User: The target is tail assembly protein Gp24 from Mycobacterium phage L5, or possibly one domain of it.

Its sequence: MTNVFTIDAFREEVKKKYAPVLIGLSDDVTVELKPLLKLGQKAREAVVEVFKEFADIPDLEEDDDDELVDEYSLQVCDIIAKAFRLIATKPKKLIAALDEEPDPRIRAELYAAVLNTWKRETQLGEAAPSPS

The starting 89-residue minibinder: SGLEGRIYINKGMVEHYKKFLSGNQYQYAKALRETGGNLPEDEVERHLAAIARAADMVESLQKEVAEGKKRLAALEAATGRPPSKVLNE

Co-folded model of the target and the binder:
Amino acid sequence: MTNVFTIDAFREEVKKKYAPVLIGLSDDVTVELKPLLKLGQKAREAVVEVFKEFADIPDLEEDDDDELVDEYSLQVCDIIAKAFRLIATKPKKLIAALDEEPDPRIRAELYAAVLNTWKRETQLGEAAPSPS
Amino acid sequence: SGLEGRIYINKGMVEHYKKFLSGNQYQYAKALRETGGNLPEDEVERHLAAIARAADMVESLQKEVAEGKKRLAALEAATGRPPSKVLNE
């Protein structure tokens, strides 16, 4: 078997670095997350400050009750929602869709899954800094 | 720089997934204690899957932080720029 690589295939792979991340909320509704490369410097700095907030959430202790674990999960959702307000084209729709999940722990997992998908896809699209 | 910003984002996500892992481990241990080890098989699988996903994310993100720091240090050396504070954290 002979593999043939095309310039068009390479062009499409390079273009993925700059493509928005698409999150489907329903058959007819899609929210775009801006790739990191398309955020302005002010927006990138704001995103960095949001991610630093995770360090402010107290660690769970072995004797913590269920109410504290739920509160922890909701704090995680709140921080990630701030990031969505900076990177999503329709952040209210995205957040409302995620908030349909009533279990705070599952909700936080859904928030994290979307955020991690964005982080992973946007890092693939980042170009190395140029000193010029 | 964009590279420095990504390192900080990844460090924040490491902290997030570490706390998420701890919470999932706590929930599994609590569920086992409350049922005397009689947790249904599908519930056990759900807990173990959540724990595994969180642990894999921590490991993956820690590797990305380390790789980002190596790339930033190399860039700073090549351009004569002073070291970023993120390399010492």

What is the site like?

Advisor: The binder's first helix lies against target helices bearing hydrophobic F51, F54, Y72 and V76, beside an acidic loop containing D59, E62 and D64. All structures and binding changes here are computed rather than measured.

User: Binder Y26 touches target E62 and V69 and hydrogen-bonds to D64's backbone, while binder K30 forms a salt bridge with target D66. How do Y26->H and K30->Q together affect affinity?

Advisor: No discernible effect is predicted, so the start remains the baseline. The new side chains cannot be placed reliably, leaving this tolerance unexplained.

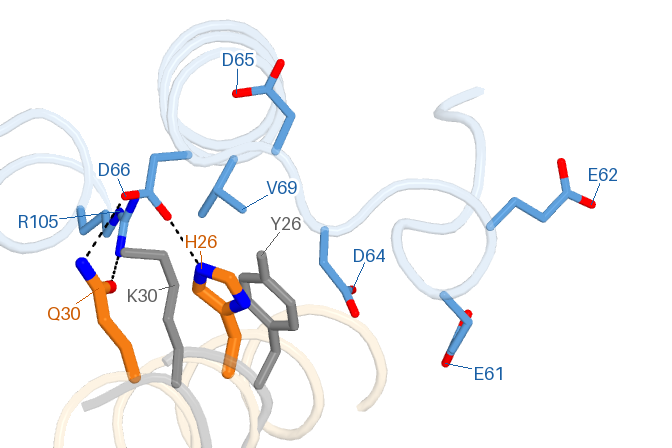
Y26->H and K30->Q near target E62, D66 and V69, with old side chains gray, new ones orange and target residues blue. Each close-up shows one of several predicted models, with close polar atoms joined by dashes; the description keeps to bonds found in a majority of the models.

User: Binder R6 touches target L36 and Q123 and pairs with E126. Binder K19 touches target I57 and Y72, hydrogen-bonds to I57's backbone and pairs with D59. Does R6->Y with K19->F compromise binding?

Advisor: No, it's a large predicted improvement and becomes the baseline. Y6 contacts target L36, T122, Q123 and E126, while F19 nestles among I57, L60, Y72, S73 and V76. Burying hydrophobic surface probably outweighs the lost salt bridges, though neither mutation can be credited alone.

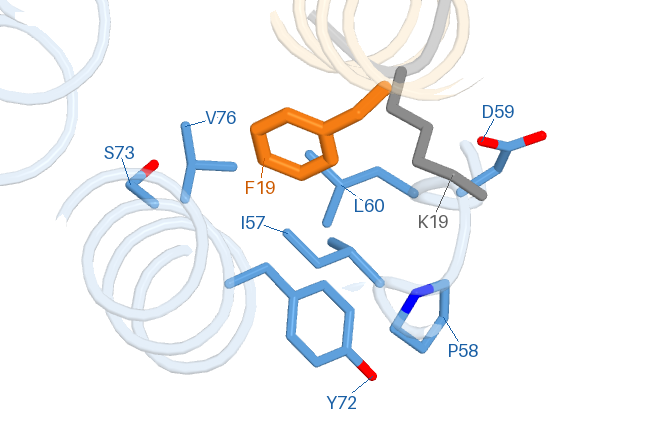
K19->F among target I57, L60, Y72 and V76.

User: Binder K18 only grazes target D59. Does K18->L tend to improve or spoil binding?

Advisor: It is predicted to spoil it badly. No dependable pose emerges to explain why, though losing a positive charge near the acidic loop may matter.

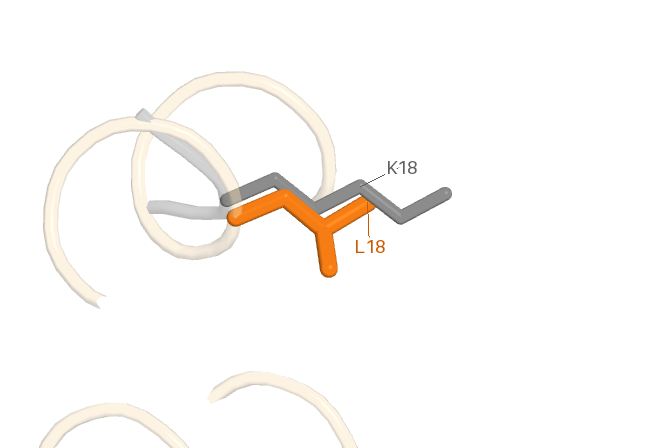
K18->L, with the old binder overlaid on the new pose and no target residue close enough to draw.

User: Binder S22 rests against target D59 and L60, hydrogen-bonding to L60's backbone. Is S22->R an upgrade over the baseline?

Advisor: No, it's a steep predicted downgrade. R22 still touches target L60 but loses the hydrogen bond and the D59 contact, and binder Y26 loses contact with target E62 and D65. Arginine seems too long to fit where serine meets the backbone.

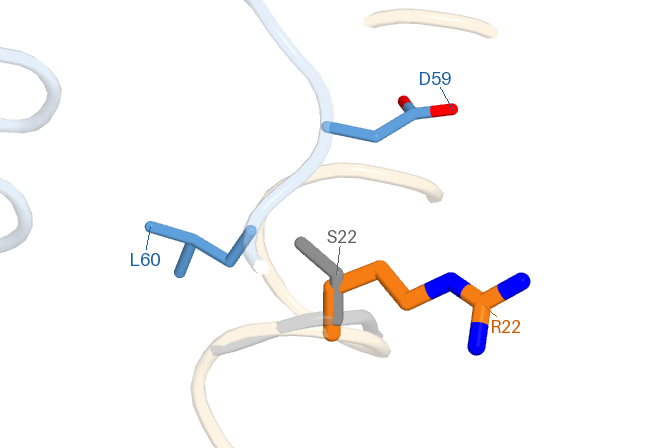
S22->R beside target D59 and L60.

User: Binder Y6 lies against target L36, T122, Q123 and E126. How would binding shift with Y6->F?

Advisor: It is expected to stay about the same, so the baseline keeps Y6. Phenylalanine touches the same residues, suggesting that the hydroxyl adds little.

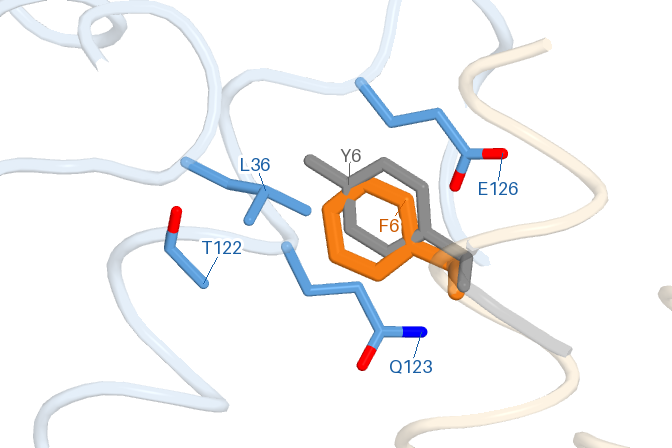
Y6->F beside target L36, T122, Q123 and E126.

User: Does Y6->T with S22->R, replacing the binder's ring near target L36 and its serine at target L60, improve binding?

Advisor: No, the model shows a large regression. T6 trades the ring's packing for a hydrogen bond to target E126, and R22 again lacks the backbone bond. S22->R fares badly alone, so threonine need not be responsible.

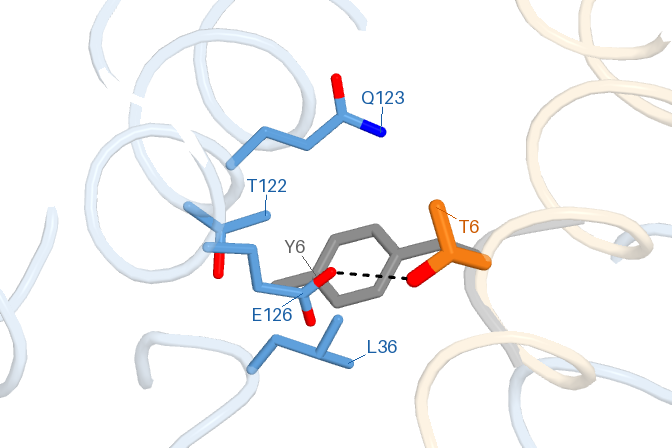
Y6->T near target L36 and E126.

User: Binder I9 contacts target L36 and F51, and binder R33 hydrogen-bonds to target E62's backbone. Evaluate the effect of I9->M with R33->G.

Advisor: Predicted affinity decreases sharply, and the pose is uncertain. Methionine may fit less snugly than branched isoleucine, while glycine removes the bonding side chain and may loosen the helix. This trial cannot separate those effects.

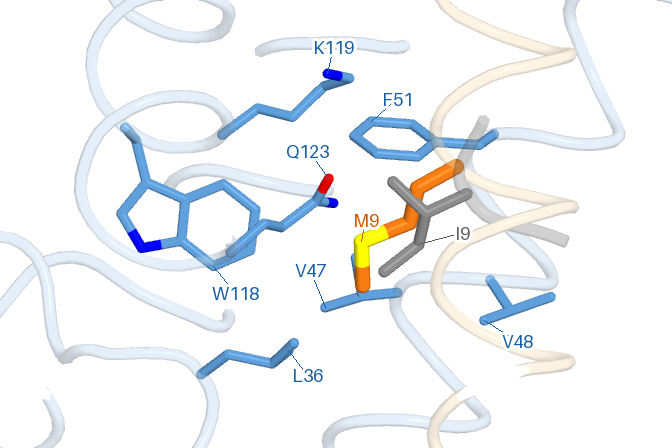
I9->M near target L36, V47 and F51.

User: In the baseline, binder Y26 touches target E62, D64, D65 and V69 and hydrogen-bonds to D66. Does Y26->D compromise binding?

Advisor: Yes, severely, according to the prediction. The new contacts are unresolved, but aspartate probably repels this acidic stretch. Histidine is tolerated here in the earlier paired trial, so charge may matter more than losing tyrosine itself.

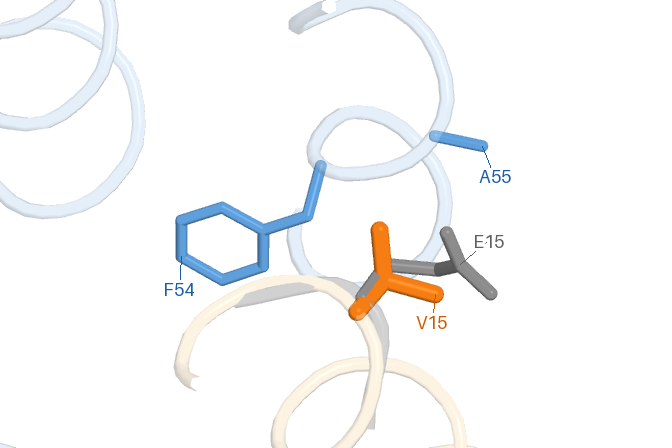
Y26->D near target E62.

User: Binder E15 rests on target F54 and A55, and binder A29 on target E62. Would E15->V with A29->N improve or spoil binding?

Advisor: The pair is predicted to spoil it. V15 reaches only F54, while N29 keeps its E62 contact and binder Y26 loses its own. Valine's shorter reach may contribute, as may the lower helix preference of both new residues.

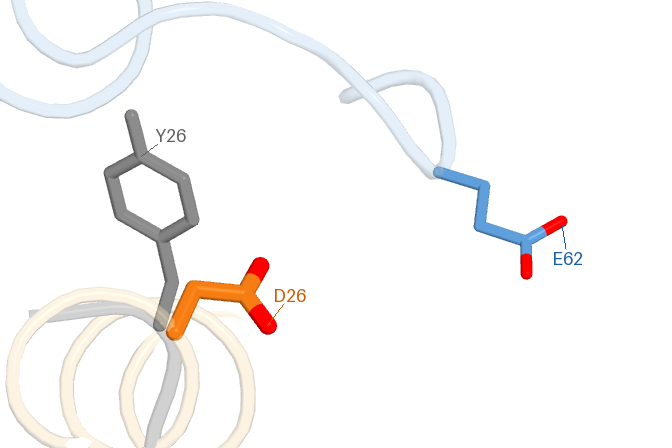
E15->V beside target F54 and A55.

User: Binder G12 sits at the edge of contact with target F51 and F54, and binder E15 touches F54 and A55. Is G12->L with E15->F an upgrade?

Advisor: No, it's a major computed downgrade, with no trustworthy pose. The added bulk may keep the helix from seating against the target's rings, but either mutation could be the cause.

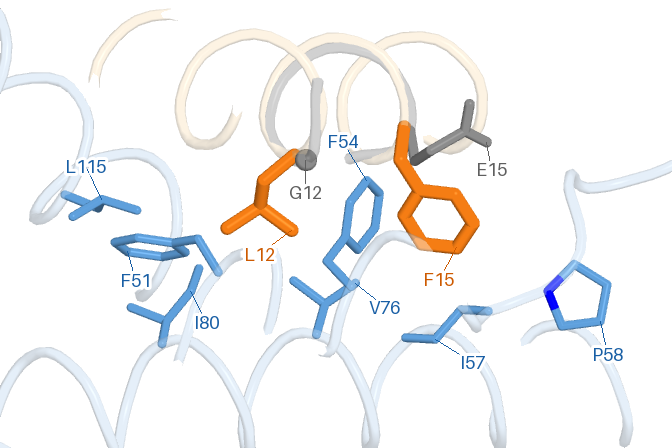
G12->L and E15->F near target F51 and F54, with the old binder overlaid on the new pose.

User: Binder M13 contacts target F51, N116 and K119. How would binding shift with M13->Y?

Advisor: It is expected to weaken. Y13 touches target F51, L115 and K119 and hydrogen-bonds to L115's backbone, while binder Q27 loses its packing against target R105. These contacts don't clearly explain the decline, though flexible methionine may simply fit better.

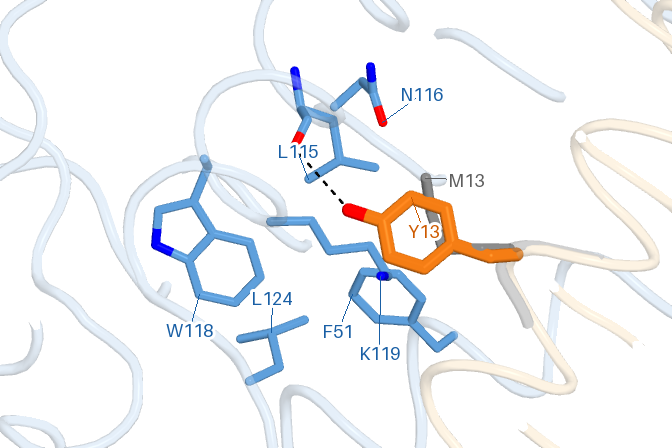
M13->Y among target F51, L115, N116 and K119.

User: Binder Y6 lies by target L36 and E126, and binder F19 among target I57, L60, Y72 and V76. Does Y6->E with F19->V represent an improvement?

Advisor: No, a large predicted regression, and the binder's placement is unclear. Valine may underfill the hydrophobic patch, and glutamate may repel target E126, but their shares are unknown.

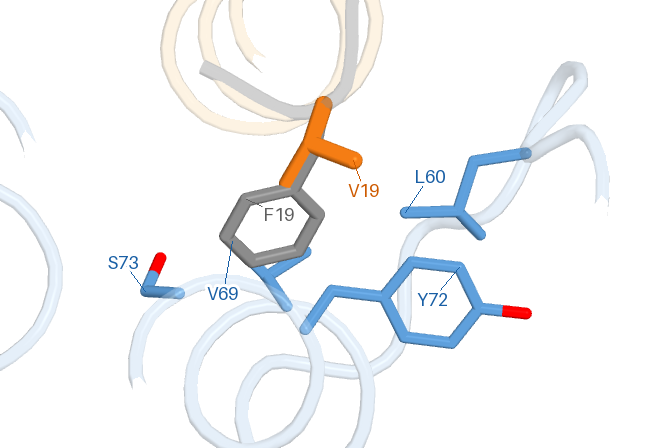
F19->V near target L60 and Y72, with the old binder overlaid on the new pose.

User: What does Y6->S alone do to affinity, removing the binder's ring from target L36, T122, Q123 and E126?

Advisor: Predicted affinity increases slightly, making this the baseline. S6 only brushes target Q123, and binder F20 gains contact with target V76. The ring appears dispensable, and a small residue may let the helix settle a little better.

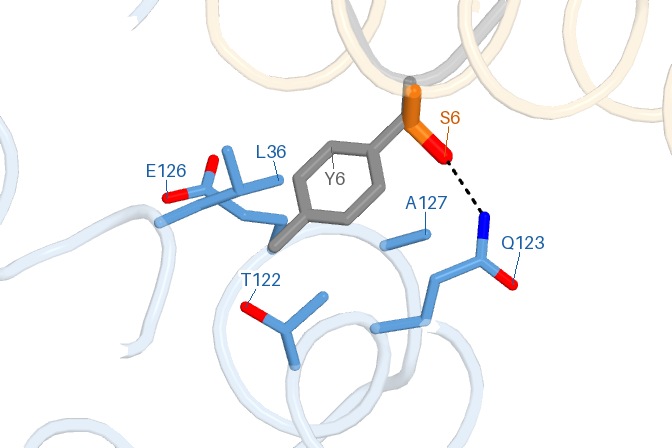
Y6->S near target L36, Q123 and E126.

User: Binder G23 makes only faint contact with target L60. Does G23->L compromise binding?

Advisor: No, it's a predicted improvement and is carried forward. L23 packs against target L60 and R105, and binder H16 and Y26 gain hydrogen bonds to target N116 and D64's backbone, respectively. Leucine probably fills empty space and may also steady the helix.

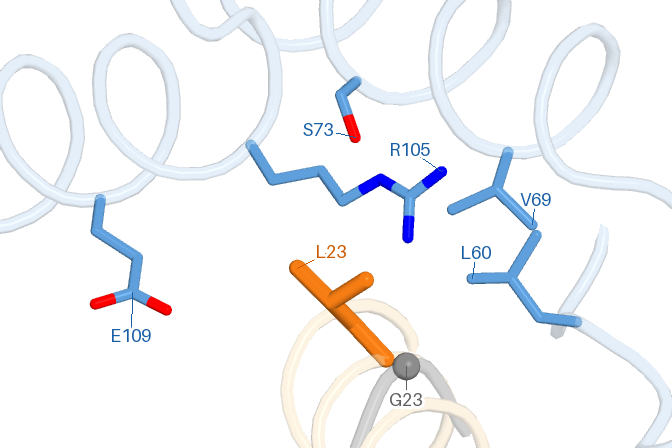
G23->L near target L60 and R105.

User: Binder G5 scarcely reaches target V48, while binder H16 touches target F54 and A112 and hydrogen-bonds to N116. Does G5->E with H16->L tend to improve or spoil binding?

Advisor: In the model it improves it slightly, so both are kept. E5 touches target V48 and forms a salt bridge with R44. L16 gives up the hydrogen bond but contacts target F54, V76 and I80. Either the charge pairing or the hydrophobic fit could supply the gain.

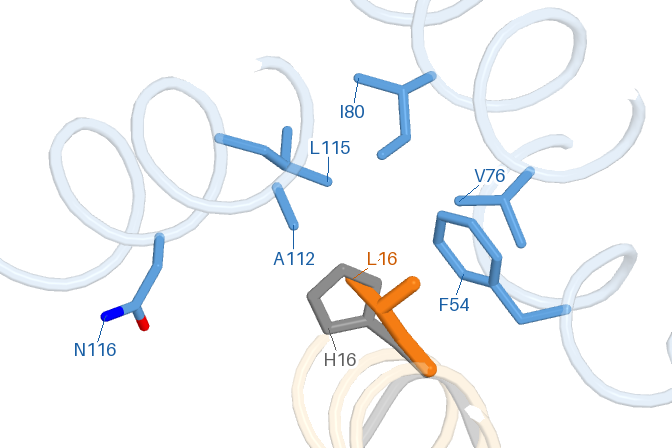
H16->L among target F54, V76, I80 and N116.

User: Which design is best overall?

Advisor: The one carrying G5->E, R6->S, H16->L, K19->F and G23->L, which is predicted to bind far better than the start, through a confidently modelled interface.

Its sequence: SGLEESIYINKGMVELYKFFLSLNQYQYAKALRETGGNLPEDEVERHLAAIARAADMVESLQKEVAEGKKRLAALEAATGRPPSKVLNE

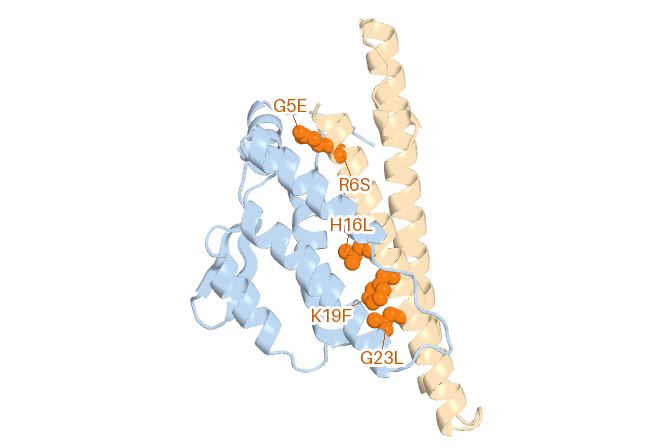
The final complex, with the target pale blue, the binder pale orange and side chains differing from the start as orange spheres.

User: What does this target want from a binder?

Advisor: The predictions favor a helix with a hydrophobic face: binder I9 and M13 against target F51, L16 against F54 and V76, F19 among I57, L60 and Y72, F20 against A112, and L23 against L60 and R105. Of these, only positions 13 and 23 are tested singly, favoring methionine over tyrosine and leucine over glycine.

Polar contacts frame that face. Binder S22, Y26 and R33 hydrogen-bond to the backbone along the target's acidic stretch, while binder E5, K30 and second-helix E64 pair with target R44, D66 and K119, though Y26 and K30 tolerate some change. A small serine suffices at binder position 6.

The predictions disfavor leucine at binder position 18, arginine at 22 and aspartate at 26. They also disfavor, as pairs, added bulk at 12 and 15, I9->M with R33->G, E15->V with A29->N, and Y6->E with F19->V. Extra hydrophobic bulk seems to help only where the target has room for it.